Fitting an antibody to a charged patch on HdeB

A surface rich in charges and exposed backbone is awkward to bind, because water already serves those groups well and a binder has to replace what it displaces. The site considered here, on the acid stress chaperone HdeB from Nitrobacteraceae, poses that problem. Arginines, a lysine and acidic residues lie among helices and loops, with a phenylalanine and a proline offering some nonpolar surface.

The target sequence is: MRMSKLIAAMLAASLLAWSQAAAEDKMVVDMSKMTCGELTKLGFQDFAGVTMWLSGYYNASVRNTTIDLYQFAQAAKTVKDFCATSPRATVMSAAERALGIKMPRARS

The binder is an antibody Fv, which starts as: VH: QVQLQESGPGLVKPSETLSLTCTVSGGSISSRSDLWTWIRQSPGKGLEWIGHIDDDGDTNYNPSLKSRLTISIDTSKTQFSLKLSSVTAADTAIYYCVRDDYPHGFDIWGQGTMVTVSS VL: DIQMTQSPSSLSASVGDRVTITCQASQDIGIKVNWYQQKPGKAPKLLIYDTSKLHTGVPSRFSGSGSGTDFTFTISSLQPEDIATYFCQHSYDDLSAFGGGTKVEIK

A model of the two together, with the target as the first chain:
Amino acid sequence: MRMSKLIAAMLAASLLAWSQAAAEDKMVVDMSKMTCGELTKLGFQDFAGVTMWLSGYYNASVRNTTIDLYQFAQAAKTVKDFCATSPRATVMSAAERALGIKMPRARS
Amino acid sequence: QVQLQESGPGLVKPSETLSLTCTVSGGSISSRSDLWTWIRQSPGKGLEWIGHIDDDGDTNYNPSLKSRLTISIDTSKTQFSLKLSSVTAADTAIYYCVRDDYPHGFDIWGQGTMVTVSS
Amino acid sequence: DIQMTQSPSSLSASVGDRVTITCQASQDIGIKVNWYQQKPGKAPKLLIYDTSKLHTGVPSRFSGSGSGTDFTFTISSLQPEDIATYFCQHSYDDLSAFGGGTKVEIK
């Protein structure tokens, strides 16, 4: 619980700081388009925010409300390692490939 | 135990399209960790990666072949396929279908099928 | 395009010798190098993935090391059944390429 609240606050702050450099008039990010190259350039706080958001997005799709934080940290490291050598991959596809999971698809 | 088997014509005329199918047995083709891969080997050139496809149909192709290359997947038949258009003698090779399973790489290979491009 | 330059193209060694094969990548690819053994008439077999990790069932006399652009494959004590051609391969950025191969013979 405490880690989820802290990560949620850090994710919101990280998205604002990150998007300011890329889109001066926009504060909106499409997470389905984020690349591994972008992820690996993030500082620790932004990285933690993005990976917790992805965890929440996936876990909601399978109706899971619990998180083992040690297993989460290991999964985040696995995605980071995949992304280090696949800069053009999207972070969602990296999570699917590296963890063997299926992310929910955006509506067309 | 997953097994891969190539099938298709062994002789193709120049300028025509080389077409191969790989049948996957003993397992699912729907794993998100896997890329279904084509690799070829010519007598003088060694091994050449052609490209791969995931279970959603997303592909990556060798840049040198990309303009002539289509890889497709049919998850209902547990098959994936290769089409290489406008072939020449340089396309004569043994063609392998291969599983790329993250993080291990090319861990399961078909036995290979010889394709000769000749008039 | 990332090219893998493998050397030597062939070698001869005695049973029990230490054998070393190298691959050089045309750019930094981290640790994304795999090594394969191919015997005549057979498909290649995976030996080592991610530079240094042994695939299941591979004898411990096979090893790998390196990072970035320079990678080494070693057979610590060559056995008669190790006569084969060996290939390096990169898997960087969802693309792949093989080295030219090294034919290993017993003298």

All structures and outcomes here are computed predictions, plausible but untested by experiment. Residues are numbered sequentially along each chain, not by an antibody scheme, and binder residues are marked heavy or light.

In the starting model, heavy Ser33, Leu35, Asp100 and Tyr102 gather around target Arg97, which sits on a helix. Heavy Arg32 pairs with target Glu96, and heavy Asp56 with target Lys102 and Arg105. Light Lys32, Tyr92 and Asp93 meet the stretch from target Thr85 to Arg88, where another helix gives way to a loop. Each mutant is built on and compared with the best design so far, called the working design.

The first mutant changes heavy serine 33 to tyrosine and heavy tyrosine 102 to asparagine, and predicted binding is far weaker. Heavy Ser33, in CDR-H1, originally hydrogen bonds with target Arg97, while heavy Tyr102, in CDR-H3, lies against target Phe82, Arg97 and Ala98. The mutant has no reliable bound structure, so added bulk at one position and lost aromatic surface at the other are both possible causes.

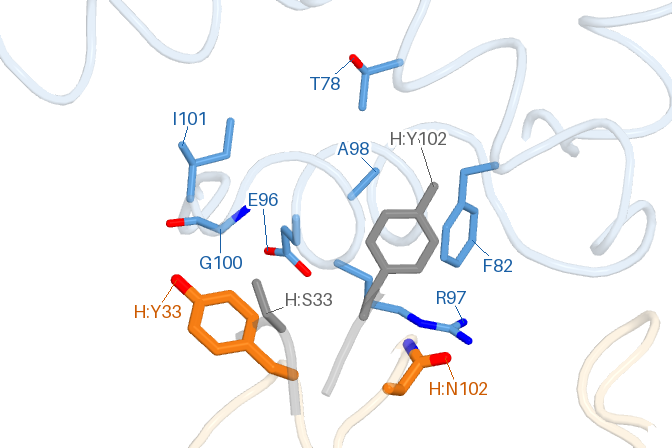
Heavy serine 33 to tyrosine and tyrosine 102 to asparagine, with old side chains gray, new ones orange, and target residues including Phe82 and Arg97 blue. In every panel, a dashed line is a polar contact in that particular model; a bond that most other predictions lack is treated as absent in the text.

Changing light tyrosine 92 to glutamate, in CDR-L3, makes predicted affinity fall sharply. The tyrosine rests on target Thr85 and Pro87, whereas the mutant cannot be placed with confidence. A carboxylate is probably a poor substitute for a ring beside proline's nonpolar carbons.

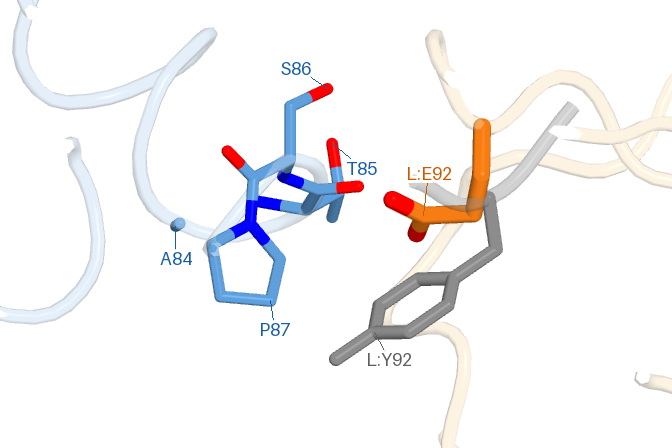
Light tyrosine 92 to glutamate, overlaid on the earlier pose beside target Thr85 and Pro87.

Light tyrosine 92 to serine is predicted to destabilize the complex greatly. Serine keeps a hydroxyl but has little surface with which to cover target Thr85 and Pro87. That suggests the ring matters, although there is no dependable pose to inspect.

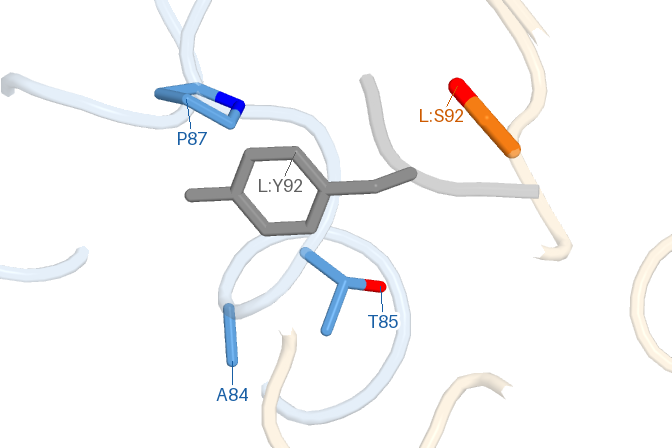
Light tyrosine 92 to serine, overlaid on the earlier pose beside target Ala84, Thr85 and Pro87.

With light aspartate 94 to tyrosine, predicted binding is much weaker. This CDR-L3 aspartate only grazes target Phe82, Ser86, Ala89 and Arg97. The mutant's placement is uncertain, but a large ring may not fit there, and the mutation removes a negative charge near an arginine.

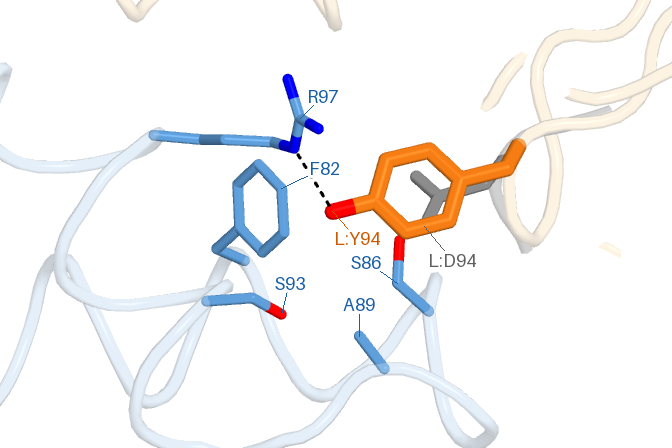
Light aspartate 94 to tyrosine, with target Phe82, Ser86, Ala89 and Arg97.

The next mutant combines light tyrosine 92 to arginine with light aspartate 93 to glycine, and predicted affinity falls steeply. Light Asp93 normally lies along target Ser86 to Arg88, bonding to both the backbone and the charged side chain of that arginine. Glycine has no side chain to do this, and the neighboring ring is gone too. No trustworthy pose emerges, and the two effects cannot be separated.

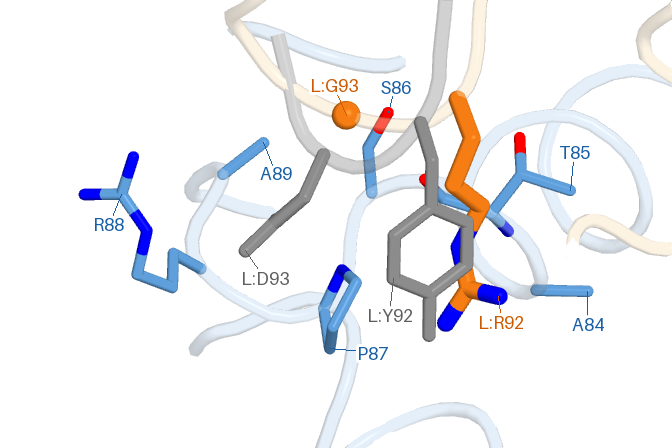
Light tyrosine 92 to arginine and aspartate 93 to glycine, along target Ala84 to Ala89.

Light tyrosine 92 to leucine leaves predicted binding far weaker. Leucine is nonpolar and might in principle cover target Thr85 and Pro87, yet the model finds no convincing arrangement. Hydrophobicity alone seems unable to replace the tyrosine's shape and reach.

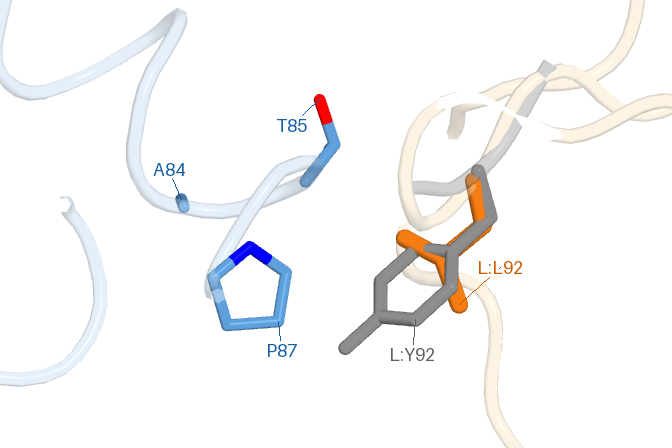
Light tyrosine 92 to leucine, near target Ala84, Thr85 and Pro87.

Heavy aspartate 101 to arginine, in CDR-H3, is predicted to stabilize the complex. The aspartate has no consistent contact with the target, and the arginine only brushes target Arg97, so direct contacts do not explain the gain. An effect on the loop's own shape is possible. Heavy Arg101 enters the working design.

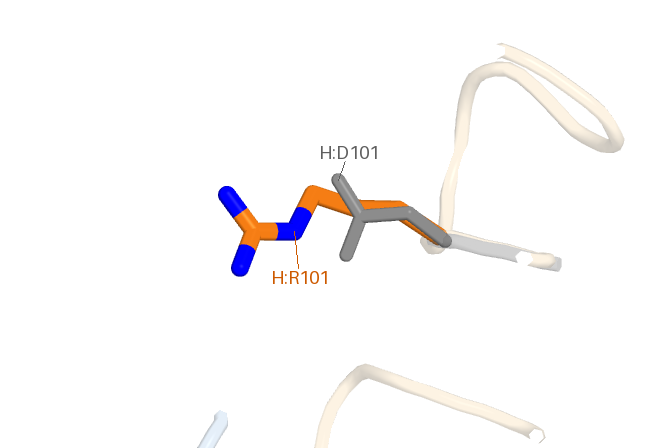
Heavy aspartate 101 to arginine, with no target residue close enough to be drawn.

Pairing light tyrosine 92 to phenylalanine with light aspartate 93 to leucine makes predicted affinity fall a long way. The phenylalanine still covers target Thr85 but no longer Pro87. The leucine keeps the backbone hydrogen bond to target Thr85 and the contact with Pro87, but gives up the salt bridge and hydrogen bond to Arg88. New hydrogen bonds from heavy Ser33 and light Asp94 evidently do not compensate.

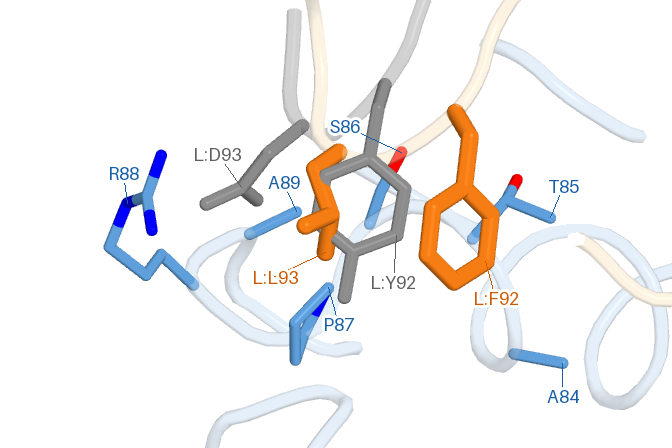
Light tyrosine 92 to phenylalanine and aspartate 93 to leucine, with target Thr85, Pro87 and Arg88.

Predicted binding is weaker with light serine 91 to asparagine plus light tyrosine 92 to phenylalanine. Neither residue at light 91 steadily engages the target, and the phenylalanine preserves the packing against target Thr85 and Pro87. The contacts leave the loss unexplained; it could stem from the missing hydroxyl or from the asparagine's effect within CDR-L3.

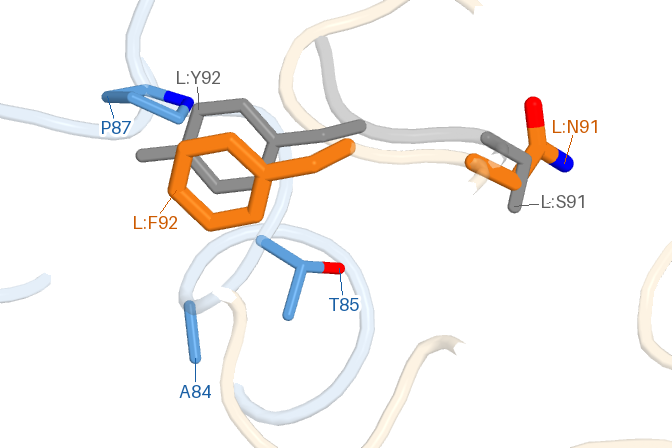
Light serine 91 to asparagine and tyrosine 92 to phenylalanine, near target Ala84, Thr85 and Pro87.

Light lysine 32 to tyrosine, in CDR-L1, together with light tyrosine 92 to serine, is predicted to destabilize the complex severely. The new tyrosine adds target Ala84 to the lysine's contact with Thr85, and the serine hydrogen bonds to that threonine's backbone. However, the antibody shifts, and light Asp93 loses its hydrogen bonds to the backbone of target Thr85 and Arg88, along with its packing against Pro87. The new contacts appear to cost more than they bring.

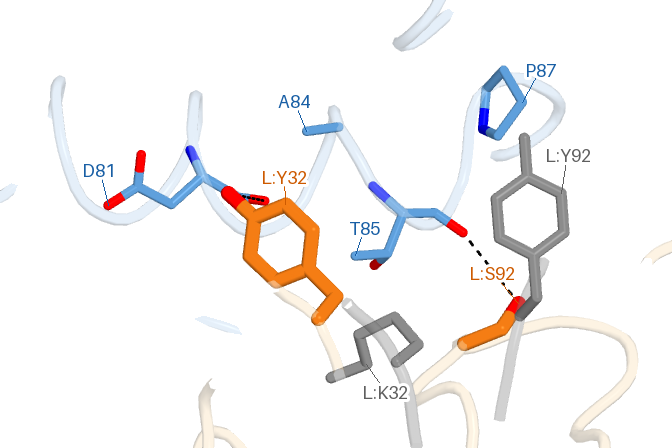
Light lysine 32 to tyrosine and tyrosine 92 to serine, with target Asp81, Ala84, Thr85 and Pro87.

When heavy serine 33 to lysine accompanies light tyrosine 92 to serine, predicted affinity falls. The lysine keeps a backbone hydrogen bond to target Arg97 and reaches Leu99 and Gly100, while light Ser92 scarcely meets target Thr85. Light Asp93 trades contacts with target Thr85, Pro87 and the Arg88 backbone for Phe82 and Arg97, suggesting that CDR-L3 has slipped.

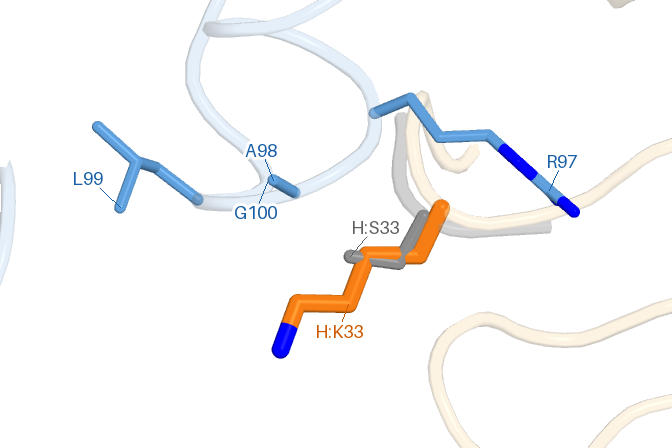
Heavy serine 33 to lysine, beside target Arg97, Ala98, Leu99 and Gly100.

Light tyrosine 92 to aspartate gives weaker predicted binding. The aspartate makes no lasting target contact, and light Asp93 again lets go of target Thr85 and Pro87 while pairing with Arg97. Because a lone mutation produces this rearrangement, the tyrosine probably helps position its neighbor as well as supplying its own packing.

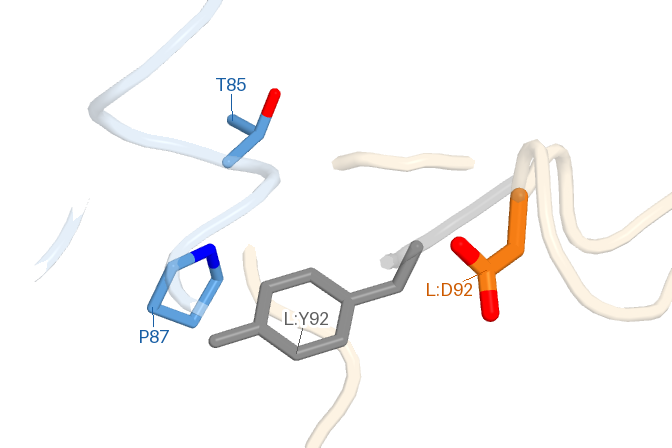
Light tyrosine 92 to aspartate, with target Thr85 and Pro87.

Light aspartate 93 to glutamine is predicted to destabilize the complex. Glutamine retains the backbone hydrogen bond with target Thr85 and the packing against Pro87, and its own backbone bonds to Arg88. The salt bridge and side-chain hydrogen bond to that arginine disappear, as does some packing, which points to the value of a short, charged side chain here.

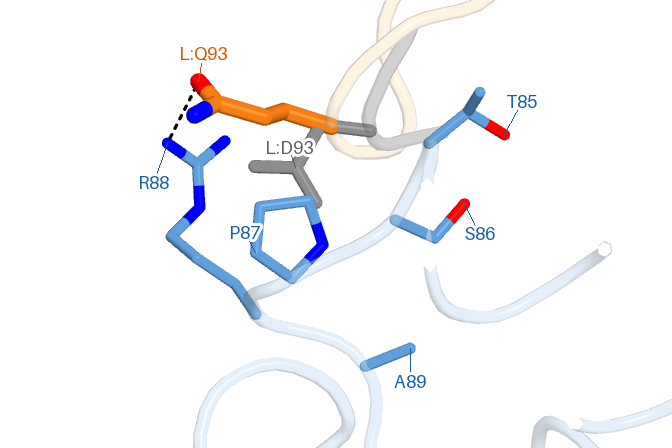
Light aspartate 93 to glutamine, along target Thr85 to Ala89.

With heavy serine 33 to lysine and heavy tyrosine 102 to threonine, predicted affinity rises. The lysine exchanges the serine's hydrogen bonds with target Arg97 for contact with Gly100. The threonine loses the tyrosine's contact with target Ala98 but still meets Phe82 and Arg97, and adds a hydrogen bond to the arginine. Its methyl and hydroxyl plausibly suit this mixed surface, though either mutation could be responsible for the gain. Both join heavy Arg101 in the working design.

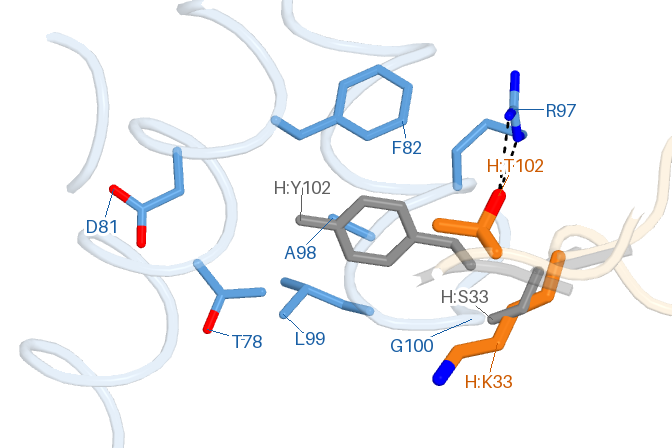
Heavy serine 33 to lysine and tyrosine 102 to threonine, with target Phe82, Arg97 and Gly100.

Changing light leucine 95 to asparagine makes predicted binding much weaker. Both side chains only skim target Arg88, and light Asp93 loses a hydrogen bond from its backbone to that arginine. This seems too little to explain so large a drop, so the leucine may be supporting the shape of CDR-L3.

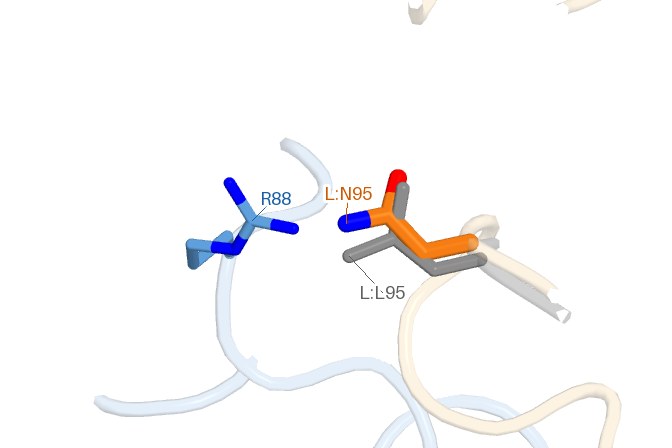
Light leucine 95 to asparagine, near target Arg88.

Predicted affinity falls sharply for light lysine 32 to tyrosine combined with light aspartate 93 to glutamate. In the working design, the lysine rests on target Thr85 and the aspartate grips the stretch from Thr85 to Arg88; the mutant yields no reliable pose. Glutamate keeps the charge but may be too long, although the tyrosine could equally be the cause.

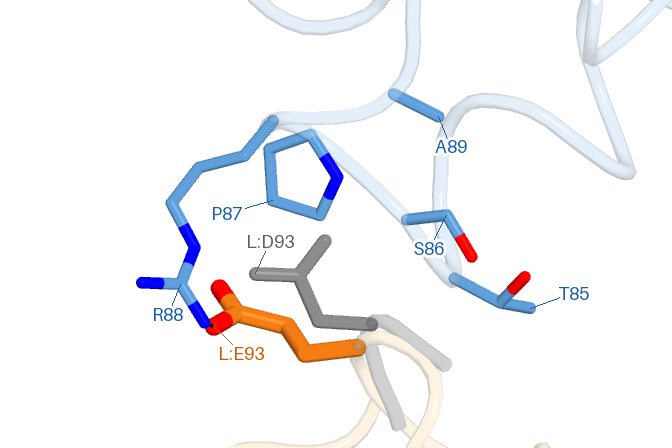
Light aspartate 93 to glutamate, along target Thr85 to Ala89.

Heavy threonine 102 to tyrosine, a reversion, along with light isoleucine 29 to lysine in CDR-L1, is predicted to stabilize the complex. The ring gives up the threonine's hydrogen bond but again spans target Phe82, Arg97 and Ala98. Target Arg97 also gains a backbone hydrogen bond from heavy Lys33 and a salt bridge with heavy Asp100, while losing one with light Asp94. Light Lys29 only grazes target Ala84, as the isoleucine did Thr85, and light Lys32 comes off that threonine. A better fit around target Arg97 is a plausible explanation, but neither mutation is tested alone. Both pass into the working design.

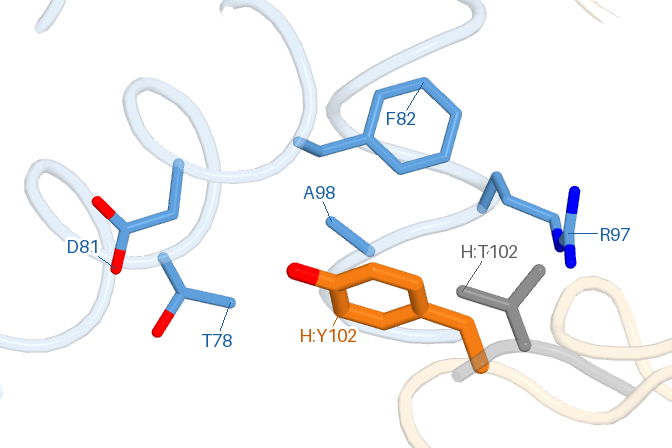
Heavy threonine 102 to tyrosine, with target Phe82, Arg97 and Ala98.

With heavy aspartate 56 to glutamate, in CDR-H2, and light aspartate 93 to tyrosine, predicted binding is far weaker. Like the aspartate before it, the glutamate pairs with target Arg105 and sits near the like charge of Glu96. The tyrosine keeps the backbone bond to target Thr85 and lies against Pro87 and Arg88, but loses the salt bridge and hydrogen bond to the arginine. That loss is the likelier cause, in line with the glutamine mutant.

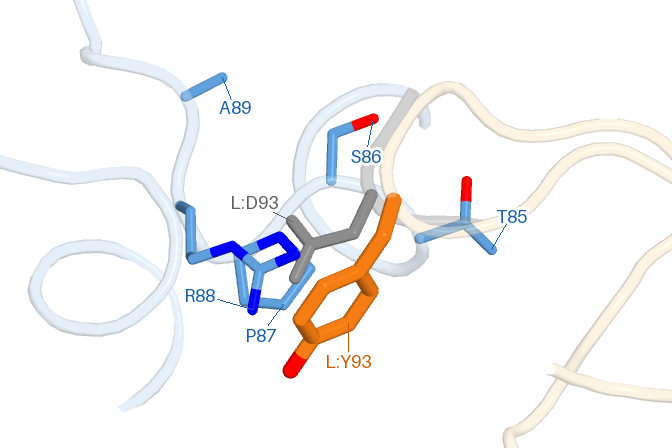
Light aspartate 93 to tyrosine, along target Thr85 to Ala89.

The best design overall carries heavy serine 33 to lysine, heavy aspartate 101 to arginine and light isoleucine 29 to lysine. Its predicted binding is far stronger than that of the start, and its interface is modelled with confidence.

Its sequence is: VH: QVQLQESGPGLVKPSETLSLTCTVSGGSISSRKDLWTWIRQSPGKGLEWIGHIDDDGDTNYNPSLKSRLTISIDTSKTQFSLKLSSVTAADTAIYYCVRDRYPHGFDIWGQGTMVTVSS VL: DIQMTQSPSSLSASVGDRVTITCQASQDKGIKVNWYQQKPGKAPKLLIYDTSKLHTGVPSRFSGSGSGTDFTFTISSLQPEDIATYFCQHSYDDLSAFGGGTKVEIK

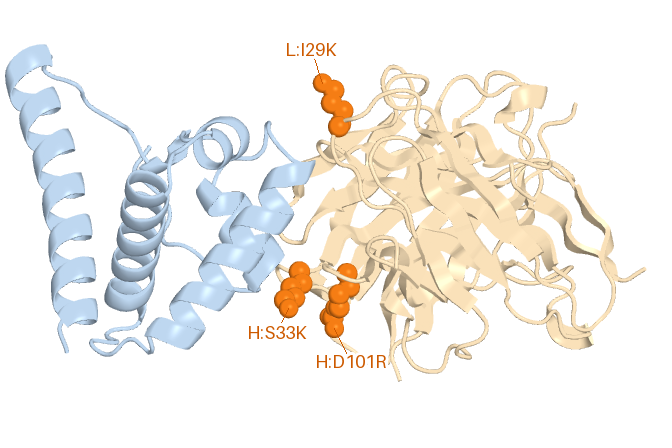
The whole final complex, with the target pale blue, the binder pale orange, and side chains that differ from the start as orange spheres.

The predictions favor a binder that holds both the Thr85 to Arg88 stretch of the target and the helix around Arg97. For the first, they favor tyrosine at light 92, covering target Thr85 and Pro87, and aspartate at light 93, engaging both the backbone and the charge of target Arg88. Around target Arg97, they favor nonpolar contact from heavy Leu35, an acid at heavy 100, and a side chain at heavy 102 that also reaches target Phe82. Tyrosine does that in the best design, and threonine appears workable. Heavy Arg32 and Asp56 supply opposite charges to target Glu96 and Arg105, while heavy Lys33 extends over target Leu99 and Gly100. Heavy 32, 35 and 100 are never varied, so their roles rest on modelled contacts alone.

At the margins, arginine is favored over aspartate at heavy 101, and lysine at light 29 is favored as part of a pair, though neither makes much contact. The main things to avoid are replacing the tyrosine at light 92, removing the carboxylate at light 93, and assuming that light Asp94 and Leu95 are free to change because they make so little contact. Every mutant that alters CDR-L3 has weaker predicted binding, even when it gains contacts elsewhere.